The starting design is an antibody Fv modelled against a CASTOR ACT domain-containing protein from Kangiella.

Target sequence: MDKKPHLKLLDAQFDVHRLLSMTDLEDLQGSWFLSSTDEELSLVCEAINRDLLKDTVQKSELGWRAIKVAGPLDFNLTGIIAGISQVLAEAEIPIFVVSTFDTDYVLVKERKLAEALVVLKKAGYVFV

Starting design: VH: QVQLVQSGAEVKKPGASVKVSCKASGYTFIYSSINWVRQAPGQGLEWMGWINISGGKTDYAQKVQGRVTMTADTSTSTAYMDLRSLRSDDTAVYYCARFSYVITSPDGYVWGQGTTVTVSS VL: DIVMTQTPLSLSVTPGQPASISCKSSQSLLNRFFDNTLYWYLQKPGQPPQLLIYEGSYRLSGVPDRFSGSGSGTDFTLKISRVEAEDVGIYYCMQDYNDRLTFGQGTKVEIK

The two are predicted to dock like this:
């Protein structure tokens, strides 16, 4: 039985930002992920937010695409992210991972997307 | 439309202080950072430090640590660089600069016009 | 501090001919996202610096395509395919790897 989840490439382009403050986050459009620690305030959000954020970022890494773990997750398998990450690491493709309550997102640079899709499909992942 | 306009030229004696102003317009000043960079006559660019406006956090280059203070006034959208105990080798053009890593046009990487500070006896 | 070394320090070019400037850093400028934290500035006579190339190879909007940046890690090159009179000035590489900026010594480009 195949133990690999289906993957979904999201249409939106994403950016990764190191923010100076929490201001203006209530106005964010689309999908976004926020991490707040003692050392940084990190935001991953859709590129449609660039005008809103142009003055609030300390540094940015622009131009990512998100690969969502779509399912089936009925098997409740451990190592879902490990499997995806291993394939991409073997291809020397840098990733940024965000895990939420319900699923995982693997971000790759837009410049590496075509290669990432090839190696993941070769490894047996199905994109829906 | 983003502009940084600096205060005018200054002539100082050794041991004095200078405070250079940098007035921002065309963007949201409080959510930004300002870098200060100087250039001695005939020399290259030398970074002096930065200030994060909203929190007032600063980081200074080793060479000027202890002699420089960077501040900002959000009510006037103005950043300040105060350099104390001036020496003849502090003679330079002083620039403020704002870098937006989100904007990939010239408006994202704006420099002030420069302020000439001359330190001579 | 990260030391940035430019060569040559001066370059005299016949109009329409190519120019090449090297910048070497004392450590890799490649961040954890595999982006180079290297920037190329032009300072024209009597003007503040203006950014040409960000992240080693990307032209800022409005910069002519005769300017190109290449290299990665510790070794970077700025090329001007056909030097024009308006390209005269001093070129600087700058690193922003660790939020403590450092610049190369500058390369003066002149028309002969």
């Amino acid at each position: 039985m195949d133990k690999k989840p289906h993957l979904k490439l999201l249409d939106a382009q994403f950016d990764v930002h190191r923010l100076l403050s929490m201001t203006d986050l209530e106005d964010l459009q689309g999908s976004w992920f926020l991490s707040s620690t003692d050392e940084e305030l990190s935001l991953v959000c859709e590129a449609i937010n660039r005008d809103l954020l142009k003055d609030t970022v300390q540094k940015s890494e622009l131009g990512w695409r998100a690969i969502k773990v779509a399912g089936p997750l009925d098997f409740n398998l451990t190592g879902i992210i490990a499997g995806i990450s291993q394939v991409l690491a073997e291809a020397e493709i840098p990733i940024f991972v965000v895990s939420t309550f319900d699923t995982d997102y693997v971000l790759v640079k837009e410049r590496k997307l075509a290669e990432a899709l090839v190696v993941l499909k070769k490894a047996g992942y199905v994109f829906v | 439309q983003v502009q940084l306009v600096q205060s005018g030229a200054e002539v100082k004696k050794p041991g004095a202080s200078v405070k250079v102003s940098c007035k921002a317009s065309g963007y949201t000043f409080i959510y930004s950072s300002i870098n200060w960079v100087r250039q001695a006559p005939g020399q290259g660019l030398e970074w002096m430090g930065w200030i994060n406006i909203s929190g007032g956090k600063t980081d200074y280059a080793q060479k000027v640590q202890g002699r420089v203070t960077m501040t900002a006034d959000t009510s006037t959208s103005t950043a300040y660089m105060d350099l104390r105990s001036l020496r003849s080798d502090d003679t330079a053009v002083y620039y403020c600069a704002r870098f937006s890593y989100v904007i990939t046009s010239p408006d994202g990487y704006v420099w002030g016009q420069g302020t000439t500070v001359t330190v001579s006896s | 501090d990260i030391v940035m070394t430019q060569t040559p320090l001066s370059l005299s070019v016949t109009p329409g001919q190519p120019a090449s400037i090297s910048c070497k850093s004392s450590q890799s400028l490649l961040n954890r996202f595999f982006d180079n934290t290297l920037y190329w500035y032009l300072q024209k006579p009597g003007q503040p610096p203006q950014l040409l190339i960000y992240e080693g190879s990307y032209r800022l909007s409005g910069v002519p395509d005769r300017f190109s940046g290449s290299g990665s890690g510790t070794d970077f090159t700025l090329k001007i395919s056909r030097v024009e009179a308006e390209d005269v000035g001093i070129y600087y590489c700058m690193q922003d790897y660790n939020d403590r900026l450092t610049f190369g010594q500058g390369t003066k480009v002149e028309i002969k």

All structures and effects are computed rather than measured, with each effect based on how a prediction model rates the interface. Numbering is sequential along each chain, and binder residues are marked heavy or light.

The heavy chain gathers around target K54 and D55. Heavy Y27, T28 and R98 contact the aspartate, while heavy R98 and S100 hydrogen-bond to the lysine's backbone. Light F33 lies against target E61, W64 and F96, and light-chain aspartates pair with target R18, K59, K109 and R111. Each candidate is compared with the parent sequence, the best design up to that point.

## Candidate 1

Heavy R98E with heavy S100Q is predicted to be strongly deleterious. No reliable pose emerges, so the new contacts are unknown. Glutamate puts a negative charge where arginine formed a salt bridge with target D55, making repulsion a plausible cause, although the glutamine may also contribute.

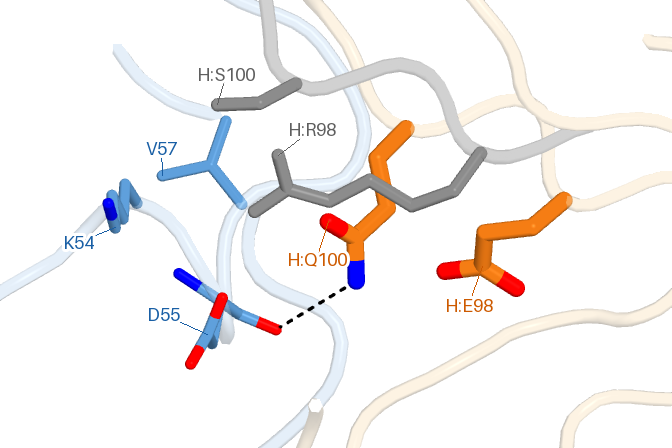
Heavy R98E and S100Q are shown with old side chains in gray, new ones in orange, and target K54, D55 and V57 in blue. Dashes in these pictures mark polar contacts in a single prediction; the description keeps to bonds found in a majority of the models.

## Candidate 2

With heavy S54P and G55Q, the modelled interaction gets stronger. In CDR-H2, proline rests against target L20 and S21, which serine only grazed, and glutamine adds a hydrogen bond to the target L20 backbone. Heavy S33 and W50 also close onto that leucine, suggesting a better fit around its hydrophobic side chain. Both replacements enter the parent sequence.

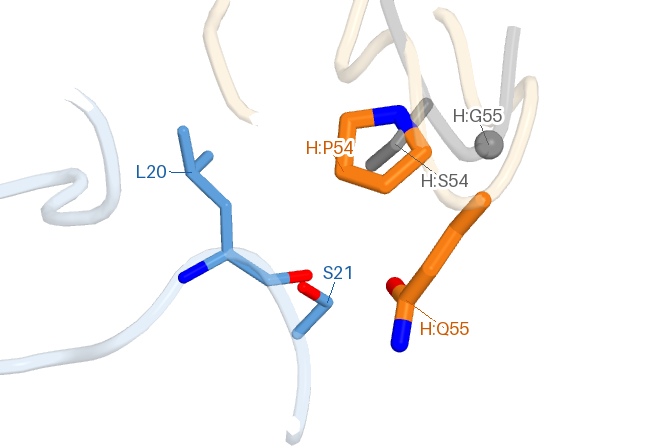
Heavy S54P and G55Q appear with target L20 and S21.

## Candidate 3

Heavy S32L with heavy S100D comes out far behind in the prediction. The first serine lay at the edge of target L20 and D55, and the second bonded to the target K54 backbone. The new complex cannot be placed with confidence, so crowding by leucine and repulsion near target D55 remain conjectures.

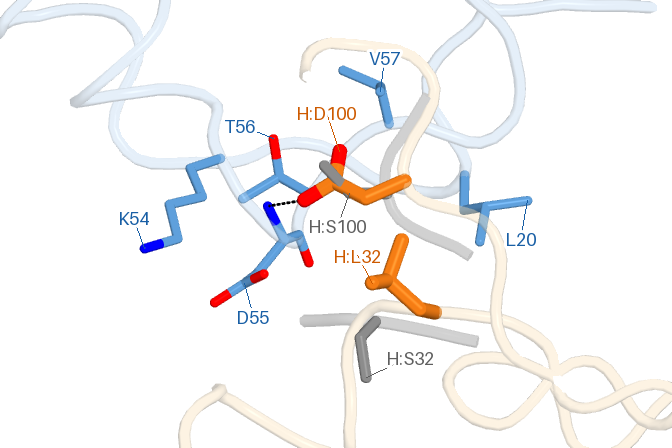
Heavy S32L and S100D are drawn with target L20, K54 and D55.

## Candidate 4

The candidate carrying heavy P54L and light D96Y is predicted to bind much more weakly. Its pose is uncertain. Tyrosine cannot keep the aspartate's salt bridge to target K59, and leucine may disturb the fit proline had against target L20 and S21.

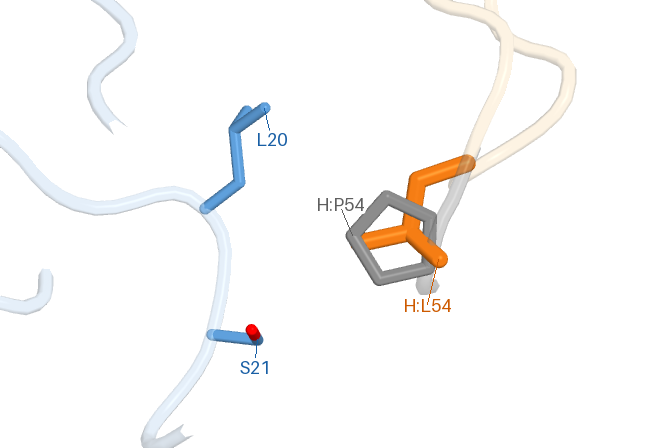
Heavy P54L is shown with target L20 and S21.

## Candidate 5

Heavy S32N and S100I make the modelled interaction weaker. Asparagine gains a hydrogen bond to the target D55 backbone, while isoleucine trades the bond to target K54 for packing. Heavy S33 and W50 lose contact with target L20, which suggests that the larger side chains shift the heavy chain's seating.

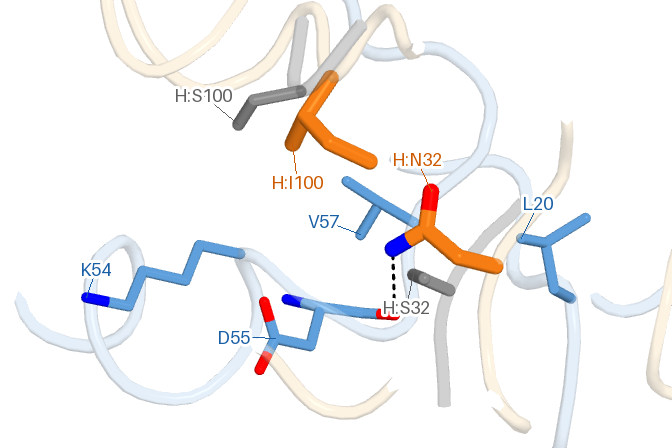
Heavy S32N and S100I appear with target L20, K54 and D55.

## Candidate 6

Heavy Y101H with light F33L is predicted to be neutral. Histidine keeps the packing against target Q58 and K59 and bonds to the former's backbone. Leucine covers the phenylalanine's patch and reaches target V16. Light D35 loses its salt bridge to target R111, possibly offsetting these gains, and the parent sequence stands.

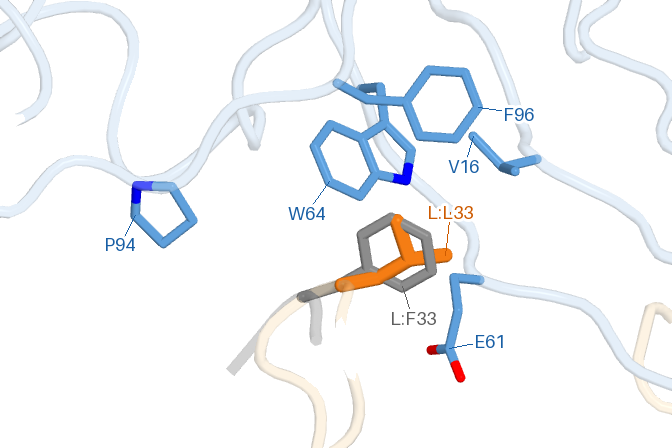
Light F33L is drawn with target V16, E61, W64 and F96.

## Candidate 7

With heavy R98N and light N98L, the modelled interaction gets much weaker. Neither new residue holds a steady contact. The light-chain asparagine only brushed target K59, so the arginine's lost salt bridge to target D55 is the likelier cause.

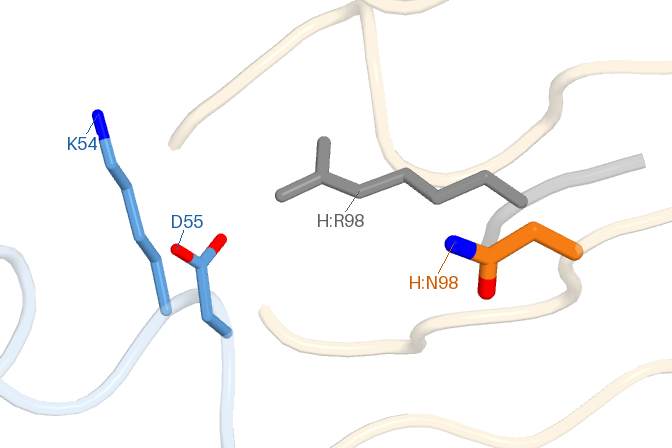
Heavy R98N is shown with target K54 and D55.

## Candidate 8

Heavy Y27K and Y31W together come out behind in the prediction. Lysine gives up the ring's packing against target D55, and heavy T28 loses its backbone hydrogen bond there. Tryptophan reaches target S21 but leaves target D24, apparently too little compensation for a looser CDR-H1.

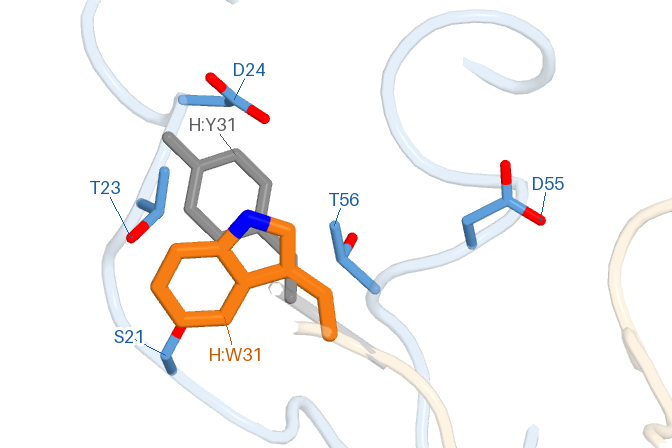
Heavy Y31W appears with target S21, T23, D24 and T56.

## Candidate 9

Light N31K with light Y97N is predicted to be deleterious. Lysine loses a hydrogen bond to target E61 and brings positive charge close to target K59. The new asparagine also lacks the tyrosine's backbone hydrogen bond to that target lysine, so either replacement could be responsible.

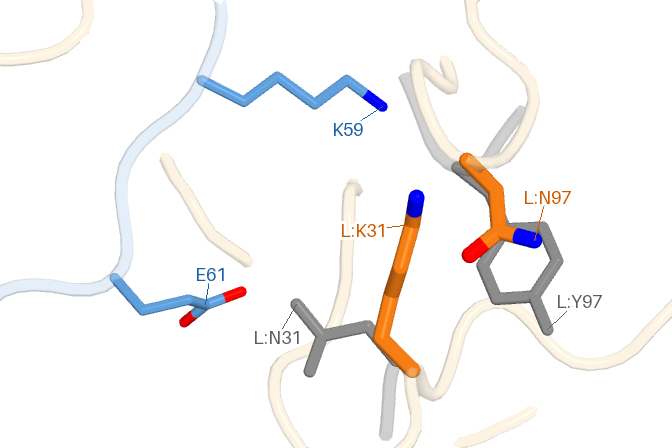
Light N31K and Y97N are drawn with target K59 and E61.

## Candidate 10

The candidate with heavy Y31K and light T37D is predicted to bind more tightly. Lysine loses the tyrosine's contact with target T23 but forms a salt bridge with target D24. Aspartate pairs with target K59, where threonine had no steady contact. The complementary charges appear to outweigh the aspartate's closeness to target E61, and both replacements are carried forward.

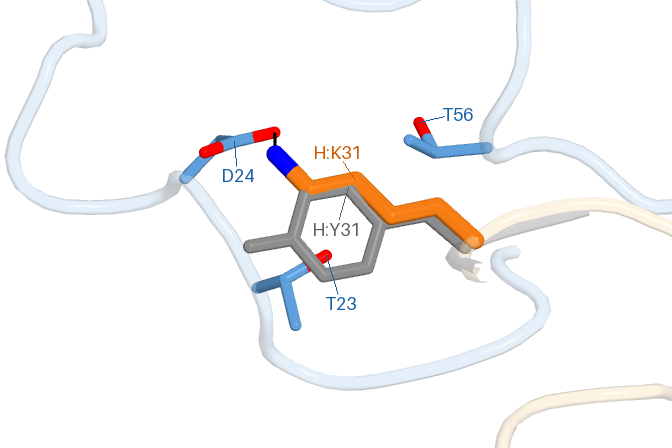
Heavy Y31K is shown with target T23, D24 and T56.

## Candidate 11

Heavy Y101K and light F33Y weaken the modelled interaction. A ring lying against target Q58 and K59 becomes a positive charge beside that lysine, which loses its salt bridge to light D37. Repulsion is a reasonable inference, though light Y33 also drops the contact with target V16.

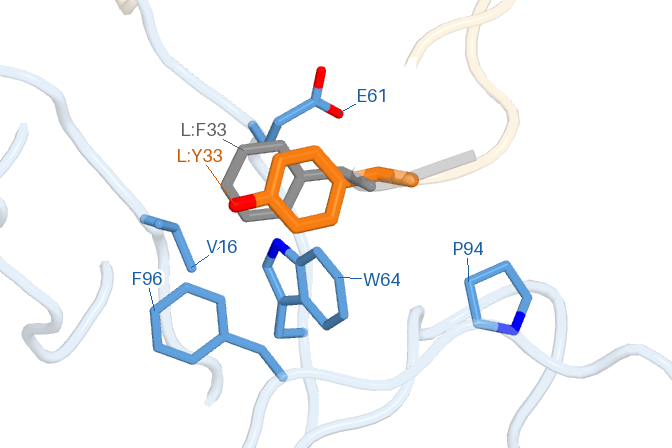
Light F33Y appears with target V16, E61, W64 and F96.

## Candidate 12

Heavy N52I with light F33I falls far behind in the prediction. Light I33 keeps the phenylalanine's partners, whereas heavy I52 touches target L20 without the asparagine's hydrogen bond to its backbone. Heavy S33 and W50 also leave that leucine, pointing tentatively to the heavy-chain replacement.

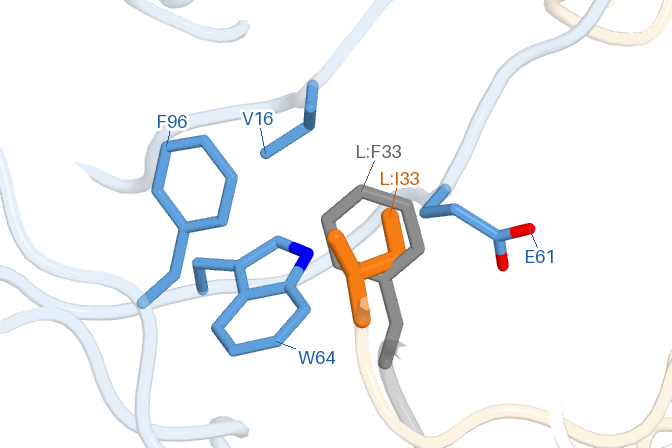
Light F33I is drawn with target V16, E61, W64 and F96.

## Candidate 13

Together, heavy T28I and S32I are predicted to be strongly deleterious. The first loses a side-chain hydrogen bond to target D55, and the second loses a bond to that residue's backbone. Packing by heavy S33 and W50 also disappears. Bulky nonpolar groups seem poorly suited to this polar site.

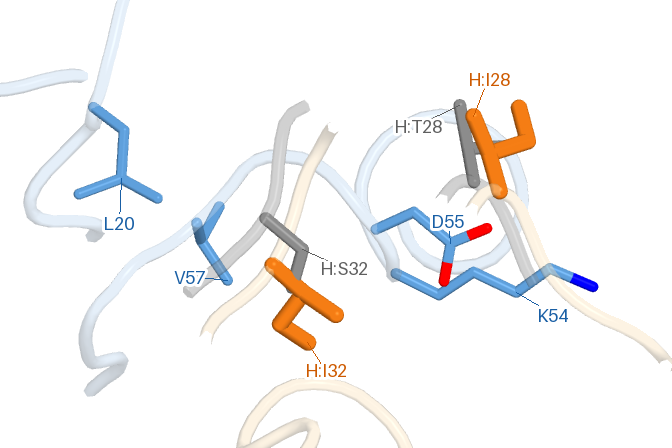
Heavy T28I and S32I are shown with target L20, K54 and D55.

## Candidate 14

Heavy Y101F and light F34V leave the modelled interaction essentially unchanged. Phenylalanine still lies against target Q58 and K59, and valine still meets target P94. The heavy-chain hydroxyl and the light-chain ring therefore look dispensable, but neither replacement is kept.

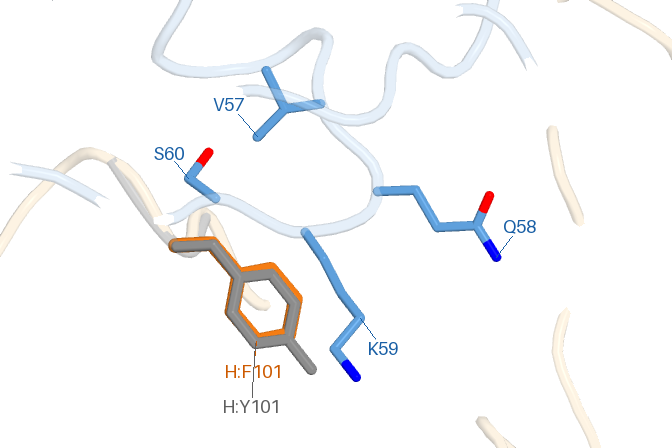
Heavy Y101F appears with target Q58, K59 and S60.

## Candidate 15

Heavy S100W with heavy Y101V comes out about level in the prediction. Tryptophan only skims target K54 and D55, without the serine's hydrogen bond, while valine shifts the packing to target K59 and S60. Light D37 also loses its salt bridge. The contacts do not clearly explain this tolerance, and the parent sequence is retained.

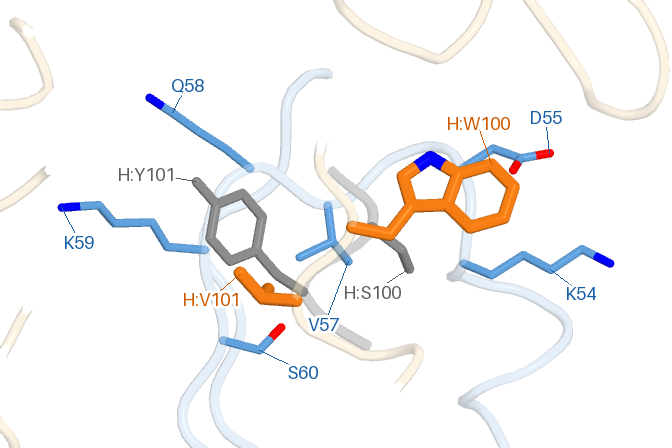
Heavy S100W and Y101V are drawn with target K54, D55, K59 and S60.

## Candidate 16

Heavy I103D with light F34G is predicted to be beneficial. Glycine exchanges packing against target P94 for a backbone hydrogen bond to target R111, perhaps because CDR-L1 can bend more freely. Aspartate makes only marginal contact with target K54, where isoleucine packed, so its contribution is unclear. Both replacements join the parent sequence.

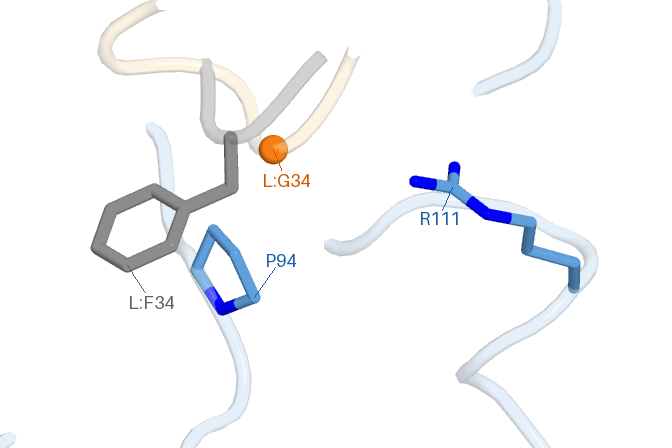
Light F34G is shown with target P94 and R111.

## Candidate 17

With heavy S32D and S100V, the candidate is predicted to bind far more weakly. The serines' hydrogen bonds to the backbone of target D55 and K54 are lost, although valine rests against the lysine. The new negative charge near target D55 probably adds to the cost.

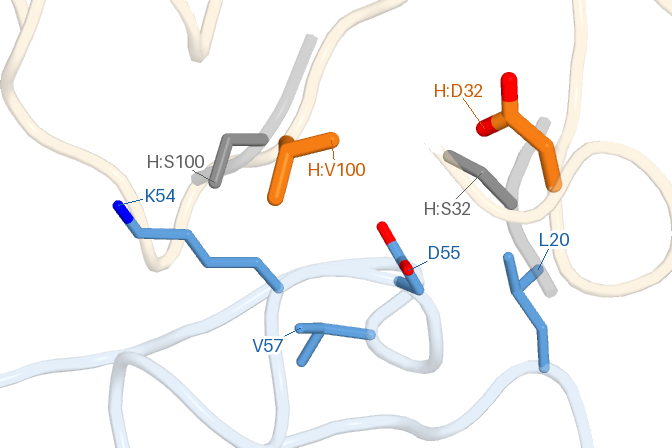
Heavy S32D and S100V appear with target L20, K54 and D55.

## The best design and what the predictions favor

Candidate 16 is the best overall and comes out far ahead of the starting design in the prediction, with a confidently modelled interface. It carries heavy Y31K, S54P, G55Q and I103D, and light F34G and T37D.

Final design: VH: QVQLVQSGAEVKKPGASVKVSCKASGYTFIKSSINWVRQAPGQGLEWMGWINIPQGKTDYAQKVQGRVTMTADTSTSTAYMDLRSLRSDDTAVYYCARFSYVDTSPDGYVWGQGTTVTVSS VL: DIVMTQTPLSLSVTPGQPASISCKSSQSLLNRFGDNDLYWYLQKPGQPPQLLIYEGSYRLSGVPDRFSGSGSGTDFTLKISRVEAEDVGIYYCMQDYNDRLTFGQGTKVEIK

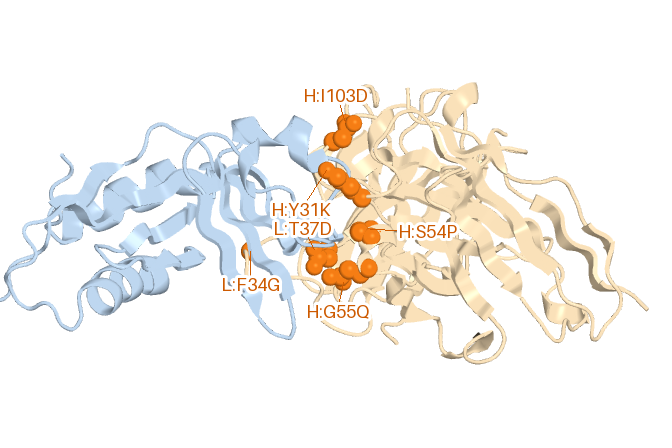
The final complex shows the target in pale blue, the binder in pale orange and the side chains that differ from the start as orange spheres.

Because replacements come in pairs, preferences at single positions are inferences. Around target D55, the predictions favor a salt bridge from heavy R98, small hydrogen-bonding residues at heavy T28 and S32, and a ring at heavy Y27. Around target L20 and S21, they favor the hydrogen bond from heavy N52 and packing by heavy S33, W50 and P54. The roles of heavy K31 and Q55 are less certain, since their polar contacts are absent from the final model.

Target R18, K59, K109 and R111 are matched by aspartates at light D35, D37, D96 and D99. The patch around target W64 suits a hydrophobic side chain, phenylalanine or leucine, at light position 33, and glycine is favored next to it at light 34. Heavy position 101 accepts several uncharged side chains.

The predictions disfavor positive charge beside target K59, negative charge beside target D55, larger residues at heavy position 32, and replacements that loosen the packing around target L20.